# Tuning a nanobody against the toxin HigB-2

HigB-2 from Pirellulaceae is the toxin of a bacterial toxin–antitoxin pair.

Target sequence, possibly a single domain: MDGDELLYFVYLDEFQDDWKSIYSDDSDELSLWALEMLIMSDPEGPPIVAGTGGLRKVRFAIAESDQGKSGGVRVCYAYFAEYHIILMMMAYPKNRKDNLSANDKAGIKKYLAITEKWLEQKSRRKPRG

Our starting binder, a 123-residue nanobody: QVQLQESGGGLVQPGGSLRLSCAASGDISRVKANGWYRQAPGHQRELVAVKFPGGGELYTESVKGRFTISRDNARKMVYLQMNSLKPEDTAVYYCNAFEGDPGSTLRLGKQYWGQGTQVTVSS

The two are predicted to dock like this:
């Protein structure tokens, strides 16, 4: 079991807004904690969504104290393994249609490519030093 | 460091019950949450139940009302009571201990895992 690697979670504003709209009661912090535990357990487990250059979707089905199979949530994130970063990008309830068009996927691909180049530059050894 | 060891798995008929145990050893003073996960062949690992500081509990939809997570701090034990078992519950079950703070743009978290215990629900 690999479990000892430290991971850094970075939350896009859109994800934070999504999460608060889904979990707007007292359990939003606990649900986020459980989501983080799930992703950390196997960050490369969900397959990459074709055409996105790195977007992964995980099903988060932790129910609050209420009943309901409709409590399931899809969470989209990217994992930059070389940099130990999980980028939390969006969330939506399972009963909502997935709206990722080919144009949306291409935009995500560009965004993730730019992000990875930025991370590479920040982590590069300093030639002047 | 924390070491975890699961026990209590086995073969059981549908409708039956099992109680999984997770023994912790080492320094558990930084453990914030405990969880049970499961993984069936060909499936992604699924979070089944979580026990938080302050007594909060969360369960995945498919086990709510049938499974109960509990913790005995004096014995350094975490349990998963599994009732009304179904073939869909067949999986390797893993105990987890989490040393982290929630909700951070820069977060350091460490998880500890047991080796897993097989639960098979078959007629």
């Amino acid at each position: 079991m690999d479990g000892d690697e430290l991971l850094y979670f970075v939350y896009l504003d859109e994800f934070q807004d999504d999460w608060k709209s889904i979990y707007s009661d007292d359990s939003d912090e606990l649900s986020l904690w459980a989501l983080e535990m799930l992703i950390m357990s196997d960050p490369e487990g969900p397959p990459i969504v074709a055409g996105t250059g790195g977007l992964r979707k995980v099903r988060f089905a932790i129910a609050e104290s209420d009943q309901g199979k409709s409590g399931g949530v899809r969470v989209c994130y990217a994992y930059f393994a070389e940099y130990h970063i999980i980028l939390m990008m969006m969330a939506y309830p399972k009963n909502r249609k997935d709206n990722l068009s080919a144009n949306d996927k291409a935009g995500i691909k560009k965004y993730l490519a730019i992000t990875e180049k930025w991370l590479e530059q920040k982590s590069r050894r300093k030639p002047r030093g | 460091q924390v070491q975890l060891q699961e026990s209590g798995g086995g073969l059981v008929q549908p409708g039956g019950s099992l109680r999984l145990s997770c023994a912790a050893s080492g320094d558990i003073s930084r453990v914030k949450a405990n969880g049970w996960y499961r993984q069936a062949p060909g499936h992604q690992r699924e979070l089944v139940a979580v026990k938080f500081p302050g007594g909060g509990e969360l369960y995945t939809e498919s086990v709510k009302g049938r499974f109960t997570i509990s913790r005995d701090n004096a014995r350094k034990m975490v349990y998963l009571q599994m009732n009304s078992l179904k073939p869909e519950d067949t999986a390797v079950y893993y105990c987890n201990a989490f040393e982290g703070d929630p909700g951070s743009t820069l977060r350091l978290g460490k998880q500890y895992w047991g080796q897993g215990t097989q639960v098979t629900v078959s007629s």

Numbering runs sequentially along each chain, not by an antibody scheme. The site spans a target helix carrying W33, E36, M37 and M40, a strand around Y8, and a loop from A61 to S65.

All structures and binding changes here are computed, and none has been checked by measurement. Each trial mutates the parent, meaning the best design so far.

## Trial 1: G100H

In the binder's CDR3 loop, G100 grazes target W33. Would G100H strengthen binding?

Yes, the prediction is stronger binding, and H100 is kept. Histidine only brushes target W33 and E36, while binder R107 gains a salt bridge to target E29. Other contacts come and go, so the cause is unclear.

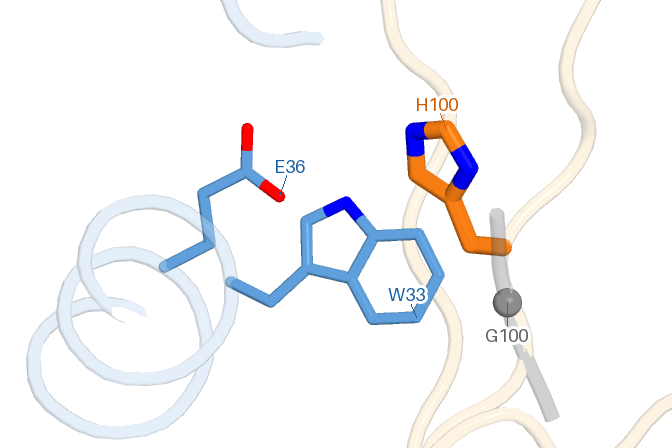
G100H beside target W33 and E36, with the old side chain gray, the new one orange and target residues blue. Throughout, dashed lines are the polar contacts of just the one model drawn; some don't hold up in repeat predictions, and the text doesn't count them.

## Trial 2: V50G+L108I+G109R

Binder V50 rests on target M37, L108 meets target L6 and Y8, and G109 hydrogen-bonds backbone to backbone with target L7. Does V50G+L108I+G109R favor or disfavor the complex?

It is predicted to disfavor it, and no reliable pose emerges. Lost packing or a crowded strand could be responsible, but the mutations can't be separated.

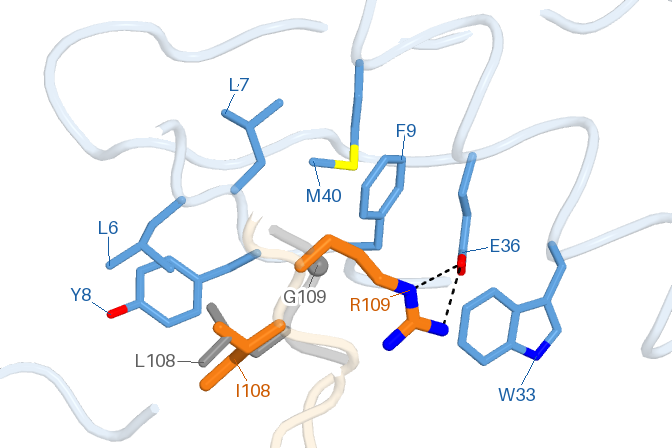
G109R and L108I near target L6, L7, Y8 and F9.

## Trial 3: L106F

L106 in CDR3 lies against target Y8. Would an L106F variant beat the parent?

Most likely, by the model, so F106 joins the parent. The ring packs against target V10, and the larger hydrophobic side chain may cover this strand better.

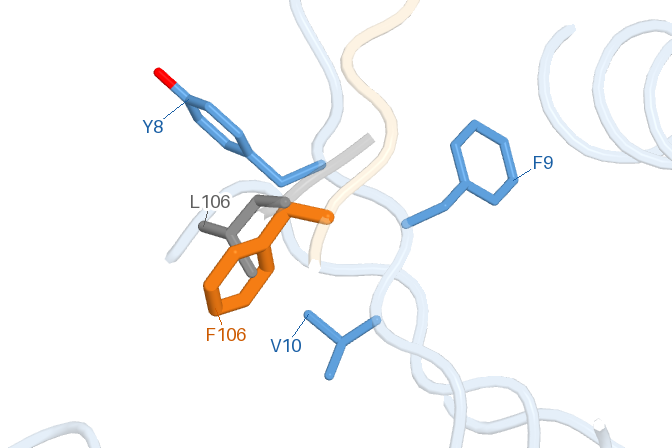
L106F with target Y8, F9 and V10.

## Trial 4: R107V

Binder R107 pairs its backbone with target F9, touches Y11 and L32, and forms salt bridges to E29 and E36. Would R107V tighten binding?

No, binding is predicted to weaken. Valine just skims target L7 and Y8. Losing the salt bridges and the backbone pairing together probably explains the drop.

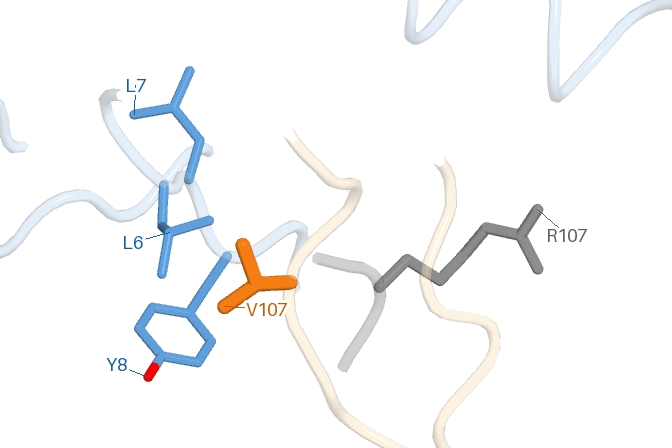
R107V near target L6, L7 and Y8, with the old binder laid onto the new pose.

## Trial 5: A33E+L58E+F98I

Binder A33 touches target M37, L58 contacts target L30, I62 and E64, and F98 covers target M37 and M40. Is the complex helped or hurt by A33E+L58E+F98I?

Badly hurt, in the prediction, with no trustworthy pose. Burying charge against greasy surfaces is generally costly, though losing the ring could matter too.

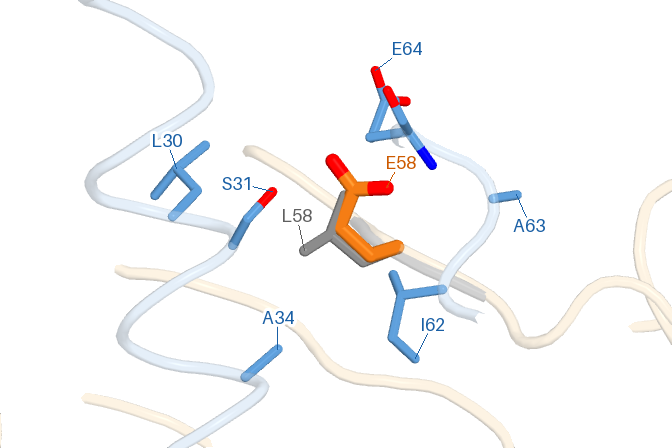
L58E, laid onto the parent's pose, near target L30, I62 and E64.

## Trial 6: H100R+R107V+L108E

Binder H100 now hydrogen-bonds to target W33, R107 bridges to target E29 and E36, and L108 sits on target Y8. Would H100R+R107V+L108E outdo the parent?

Yes, by a wide predicted margin, and all three mutations carry forward. R100 lies against target W33 and forms a salt bridge with E36. V107 keeps the backbone bond to target F9 and the contact with Y11, while E108 touches target L6 and Y8.

R107V hurt alone, so context matters. Plausibly R100 takes over the job of pairing with target E36, although neither H100R nor L108E is tested separately.

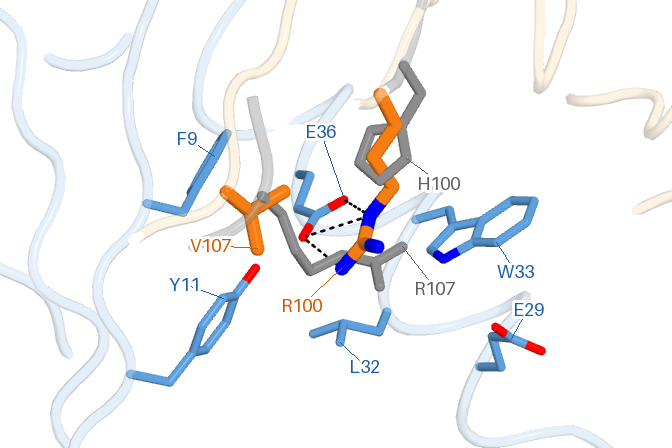
R107V and H100R with target F9, Y11, W33 and E36.

## Trial 7: L58F

L58 in CDR2 nestles against target I62, A63 and E64. Would binding get stronger with L58F?

No, it is predicted to weaken sharply. The ring contacts target A61 and I62, and binder Y59 loses its backbone bond to target A63. The extra bulk may push the two backbones apart.

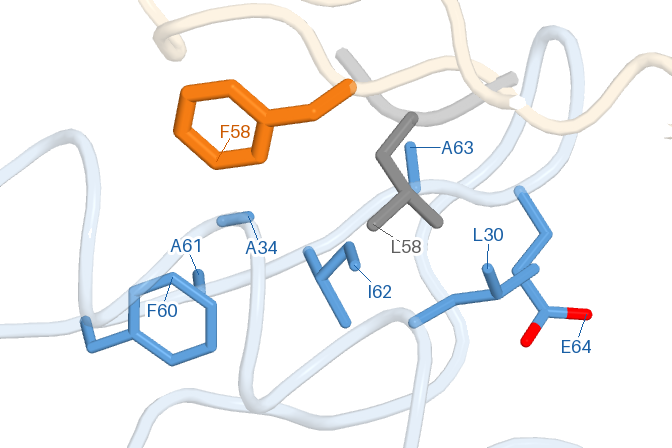
L58F beside target A61, I62, A63 and E64.

## Trial 8: Y59W+F106M+E108D

Binder Y59 makes that bond to target A63, F106 covers target Y8 and V10, and E108 meets target L6 and Y8. How does Y59W+F106M+E108D affect complex formation?

The model strongly disfavors it and finds no dependable pose. Both the loop and strand contacts are altered, so the culprit is unknown.

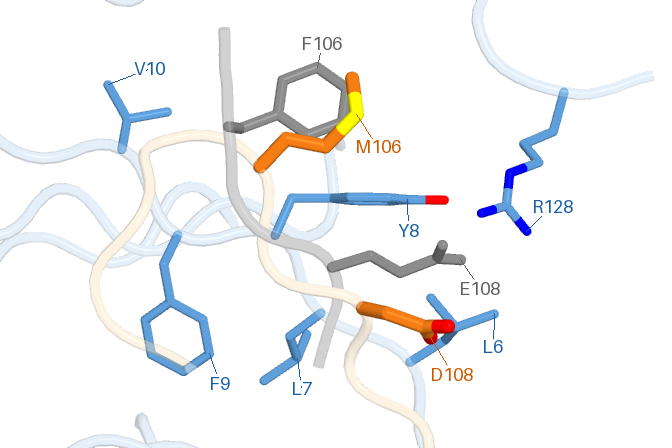
E108D and F106M, laid onto the parent's pose, near target L6, Y8 and V10.

## Trial 9: G35K+R100K+V107N

Binder G35 is barely in reach of target M37, R100 engages target W33 and E36, and V107 meets target F9 and Y11. Could G35K+R100K+V107N beat the parent?

Probably not: it falls far short in the prediction, without a credible pose. Lysine may lack room at 35, but the other mutations are suspects too.

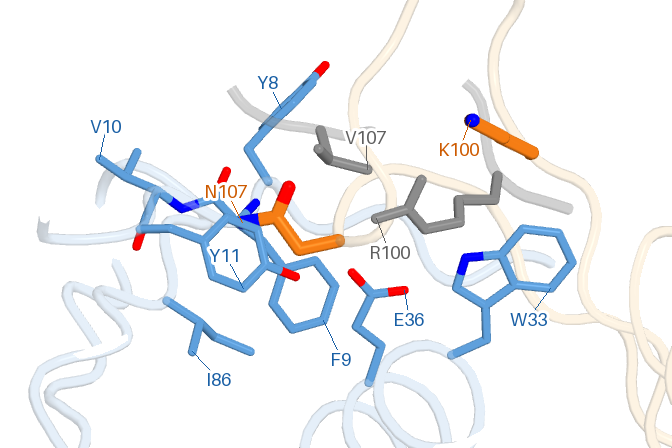
V107N and R100K, laid onto the parent's pose, near target F9, Y11, W33 and E36.

## Trial 10: K110R

K110 in CDR3 leans on target L6. Would K110R make binding stronger?

No, predicted binding stays about the same, and the parent keeps lysine. Arginine makes the same contact, suggesting that either long side chain serves.

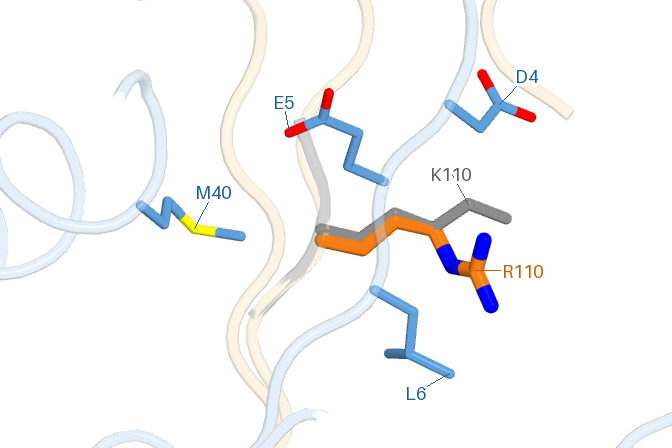
K110R near target D4, E5 and L6.

## Trial 11: Q111A

Binder Q111 pairs its backbone with target E5, while its side chain touches target M40 and hydrogen-bonds to the backbone of M37. Is the complex favored or disfavored by Q111A?

Heavily disfavored, the model says. Alanine retains the target E5 and M40 contacts but cannot bond to M37, which points to glutamine's amide as an anchor.

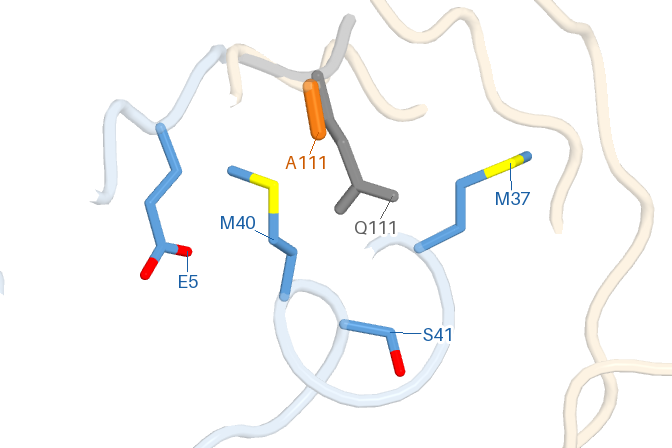
Q111A with target E5, M37 and M40.

## Trial 12: V50L+L58M+F106L

Binder V50 contacts target M37, L58 the target's I62–E64 stretch, and F106 target Y8 and V10. Would V50L+L58M+F106L come out ahead?

No, it is predicted to trail far behind. L50 adds target A34, M58 reaches target L30 and S31, and L106 keeps its partners. However, binder Q111 loses its bond to target M37, and binder F98 leaves target W33 and E36. The new packing may come at the expense of more valuable contacts.

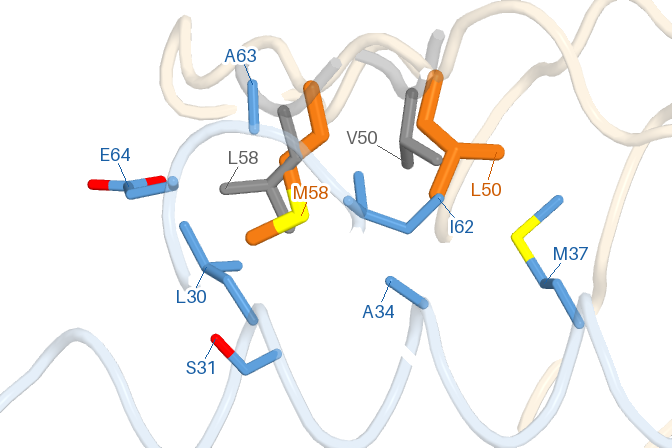
L58M and V50L near target L30, A34, M37 and I62.

## Trial 13: F98R

F98 in CDR3 spreads across target W33, E36, M37 and M40. Would F98R improve binding?

No, predicted binding is much weaker, and the pose becomes uncertain. Even with target E36 nearby, this largely hydrophobic patch seems to prefer a ring to a charge.

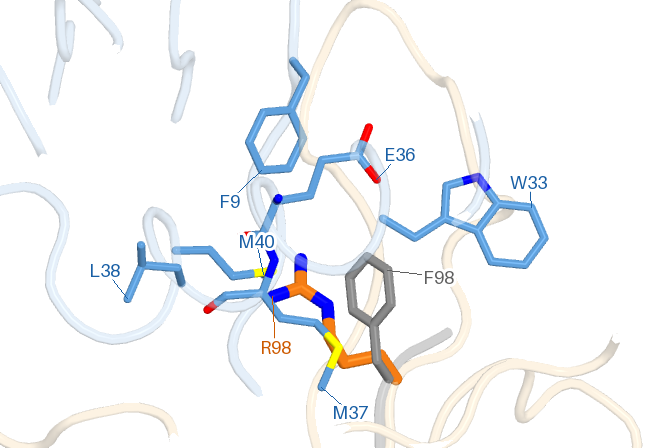
F98R, laid onto the parent's pose, near target W33, E36, M37 and M40.

## Trial 14: V107A

Binder V107 touches target Y11 and pairs its backbone with F9. Does V107A help or hinder complex formation?

It hinders it greatly in the model. Alanine still reaches target Y11, but the pose shifts, and the backbone bonds to target F9 and A63 disappear. Valine suits extended strands better than alanine does and may hold this segment in register.

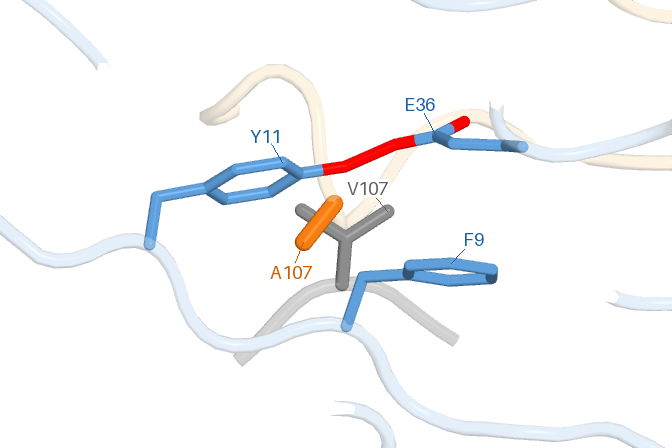
V107A beside target F9, Y11 and E36.

## Trial 15: E57T+L58I+Q111S

Binder E57 grazes target E64, L58 rests on target I62–E64, and Q111 holds target E5, M37 and M40. Would E57T+L58I+Q111S surpass the parent?

Probably not, as it is predicted to fall short. T57 makes no lasting contact, I58 loses target E64, and S111 keeps only the bond to target E5. The missing M37 bond echoes Q111A, though it may not be the whole cause.

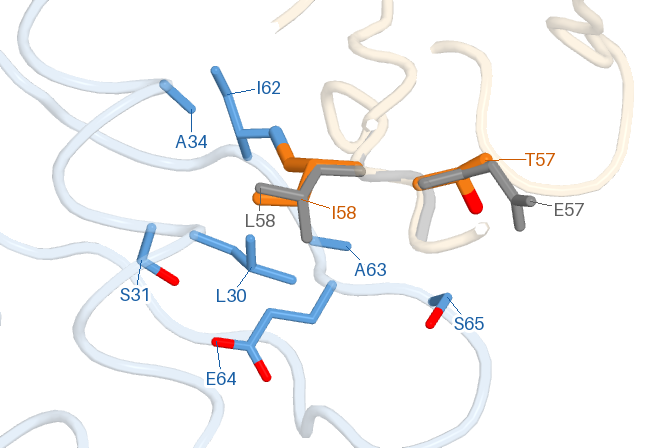
L58I and E57T near target I62, A63 and E64.

## Trial 16: K32R+T105V+K110E

Binder K32 lies on target W33, T105 has no stable partner, and K110 touches target L6. Would K32R+T105V+K110E bind more tightly?

No, weaker binding is predicted. R32 and E110 keep the old partners, and V105 brushes target F9 and V10. These contacts don't explain the loss, though E110 might be repelled by target D4 and E5.

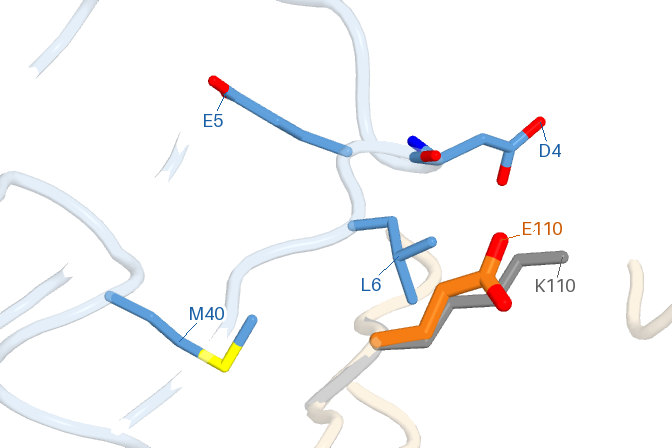
K110E near target D4, E5 and L6.

## Trial 17: F52W+L58F+Y112W

Binder F52 meets target L30 and W33, L58 meets target I62–E64, and Y112 meets target D4. Does F52W+L58F+Y112W favor the complex?

No, the prediction strongly disfavors it. W52 keeps its partners, F58 retains only target I62, and W112 moves to target G3. Binder Q111 also loses its bond to target M37. L58F was damaging alone, so the tryptophans are hard to judge.

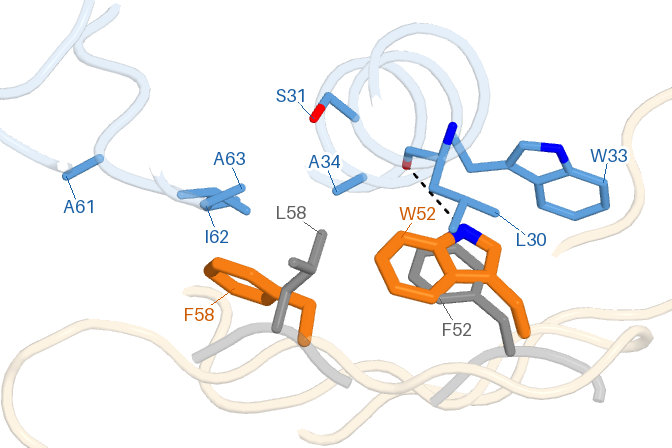
L58F and F52W near target L30, W33 and I62.

## Trial 18: Q111F

Binder Q111 reaches the backbone of target M37 with its amide, and also contacts target E5 and M40. Would Q111F beat the parent?

No, the model puts it far behind. The ring packs against target M37, M40 and S41 but cannot make the amide's hydrogen bond, and binder Y59 loses its bond to target A63. Added packing apparently cannot replace the polar anchor.

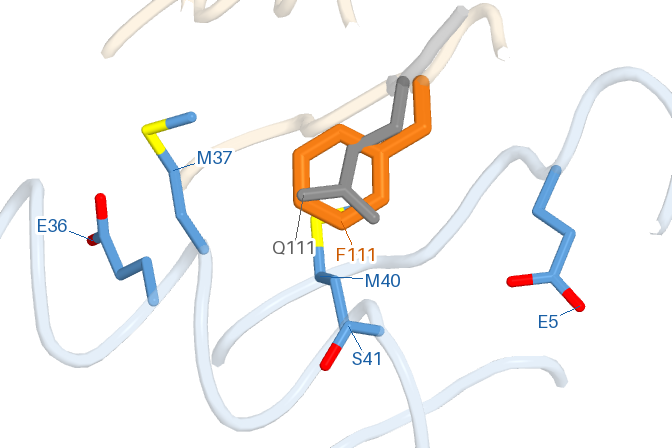
Q111F with target E5, M37, M40 and S41.

## The overall best design

The best design comes from trial 6 and differs from the start by G100R+L106F+R107V+L108E, all in CDR3. It is predicted to bind far better than the start, and its interface is modelled with confidence.

Its sequence: QVQLQESGGGLVQPGGSLRLSCAASGDISRVKANGWYRQAPGHQRELVAVKFPGGGELYTESVKGRFTISRDNARKMVYLQMNSLKPEDTAVYYCNAFERDPGSTFVEGKQYWGQGTQVTVSS

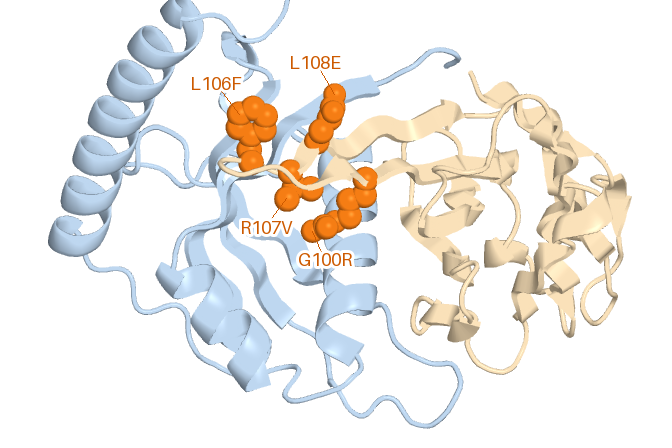
The final complex, with the target pale blue, the binder pale orange and the changed side chains as orange spheres.

## What this target wants

Along the target's strand, the predictions favor backbone pairing: binder V107, G109 and Q111 bond to target F9, L7 and E5. Phenylalanine is preferred to leucine at 106, over target Y8 and V10. Valine works at 107 in the company of R100 and E108, while lysine and arginine do equally well at 110.

On the target's helix, they favor an aromatic F98 over the methionines, R100 against W33 and E36, and glutamine at 111 to bond with the backbone of M37. Binder A33, Y37, L47 and V50 also surround target M37. At the target's loop, they favor leucine at binder position 58, beside Y59's backbone bond to target A63.

They argue against a positive charge at 98, a ring at 58, alanine at 107, replacing Q111, and leaving target E36 without a salt bridge. Extra hydrophobic contact is not expected to pay when it costs the hydrogen bonds that position the binder.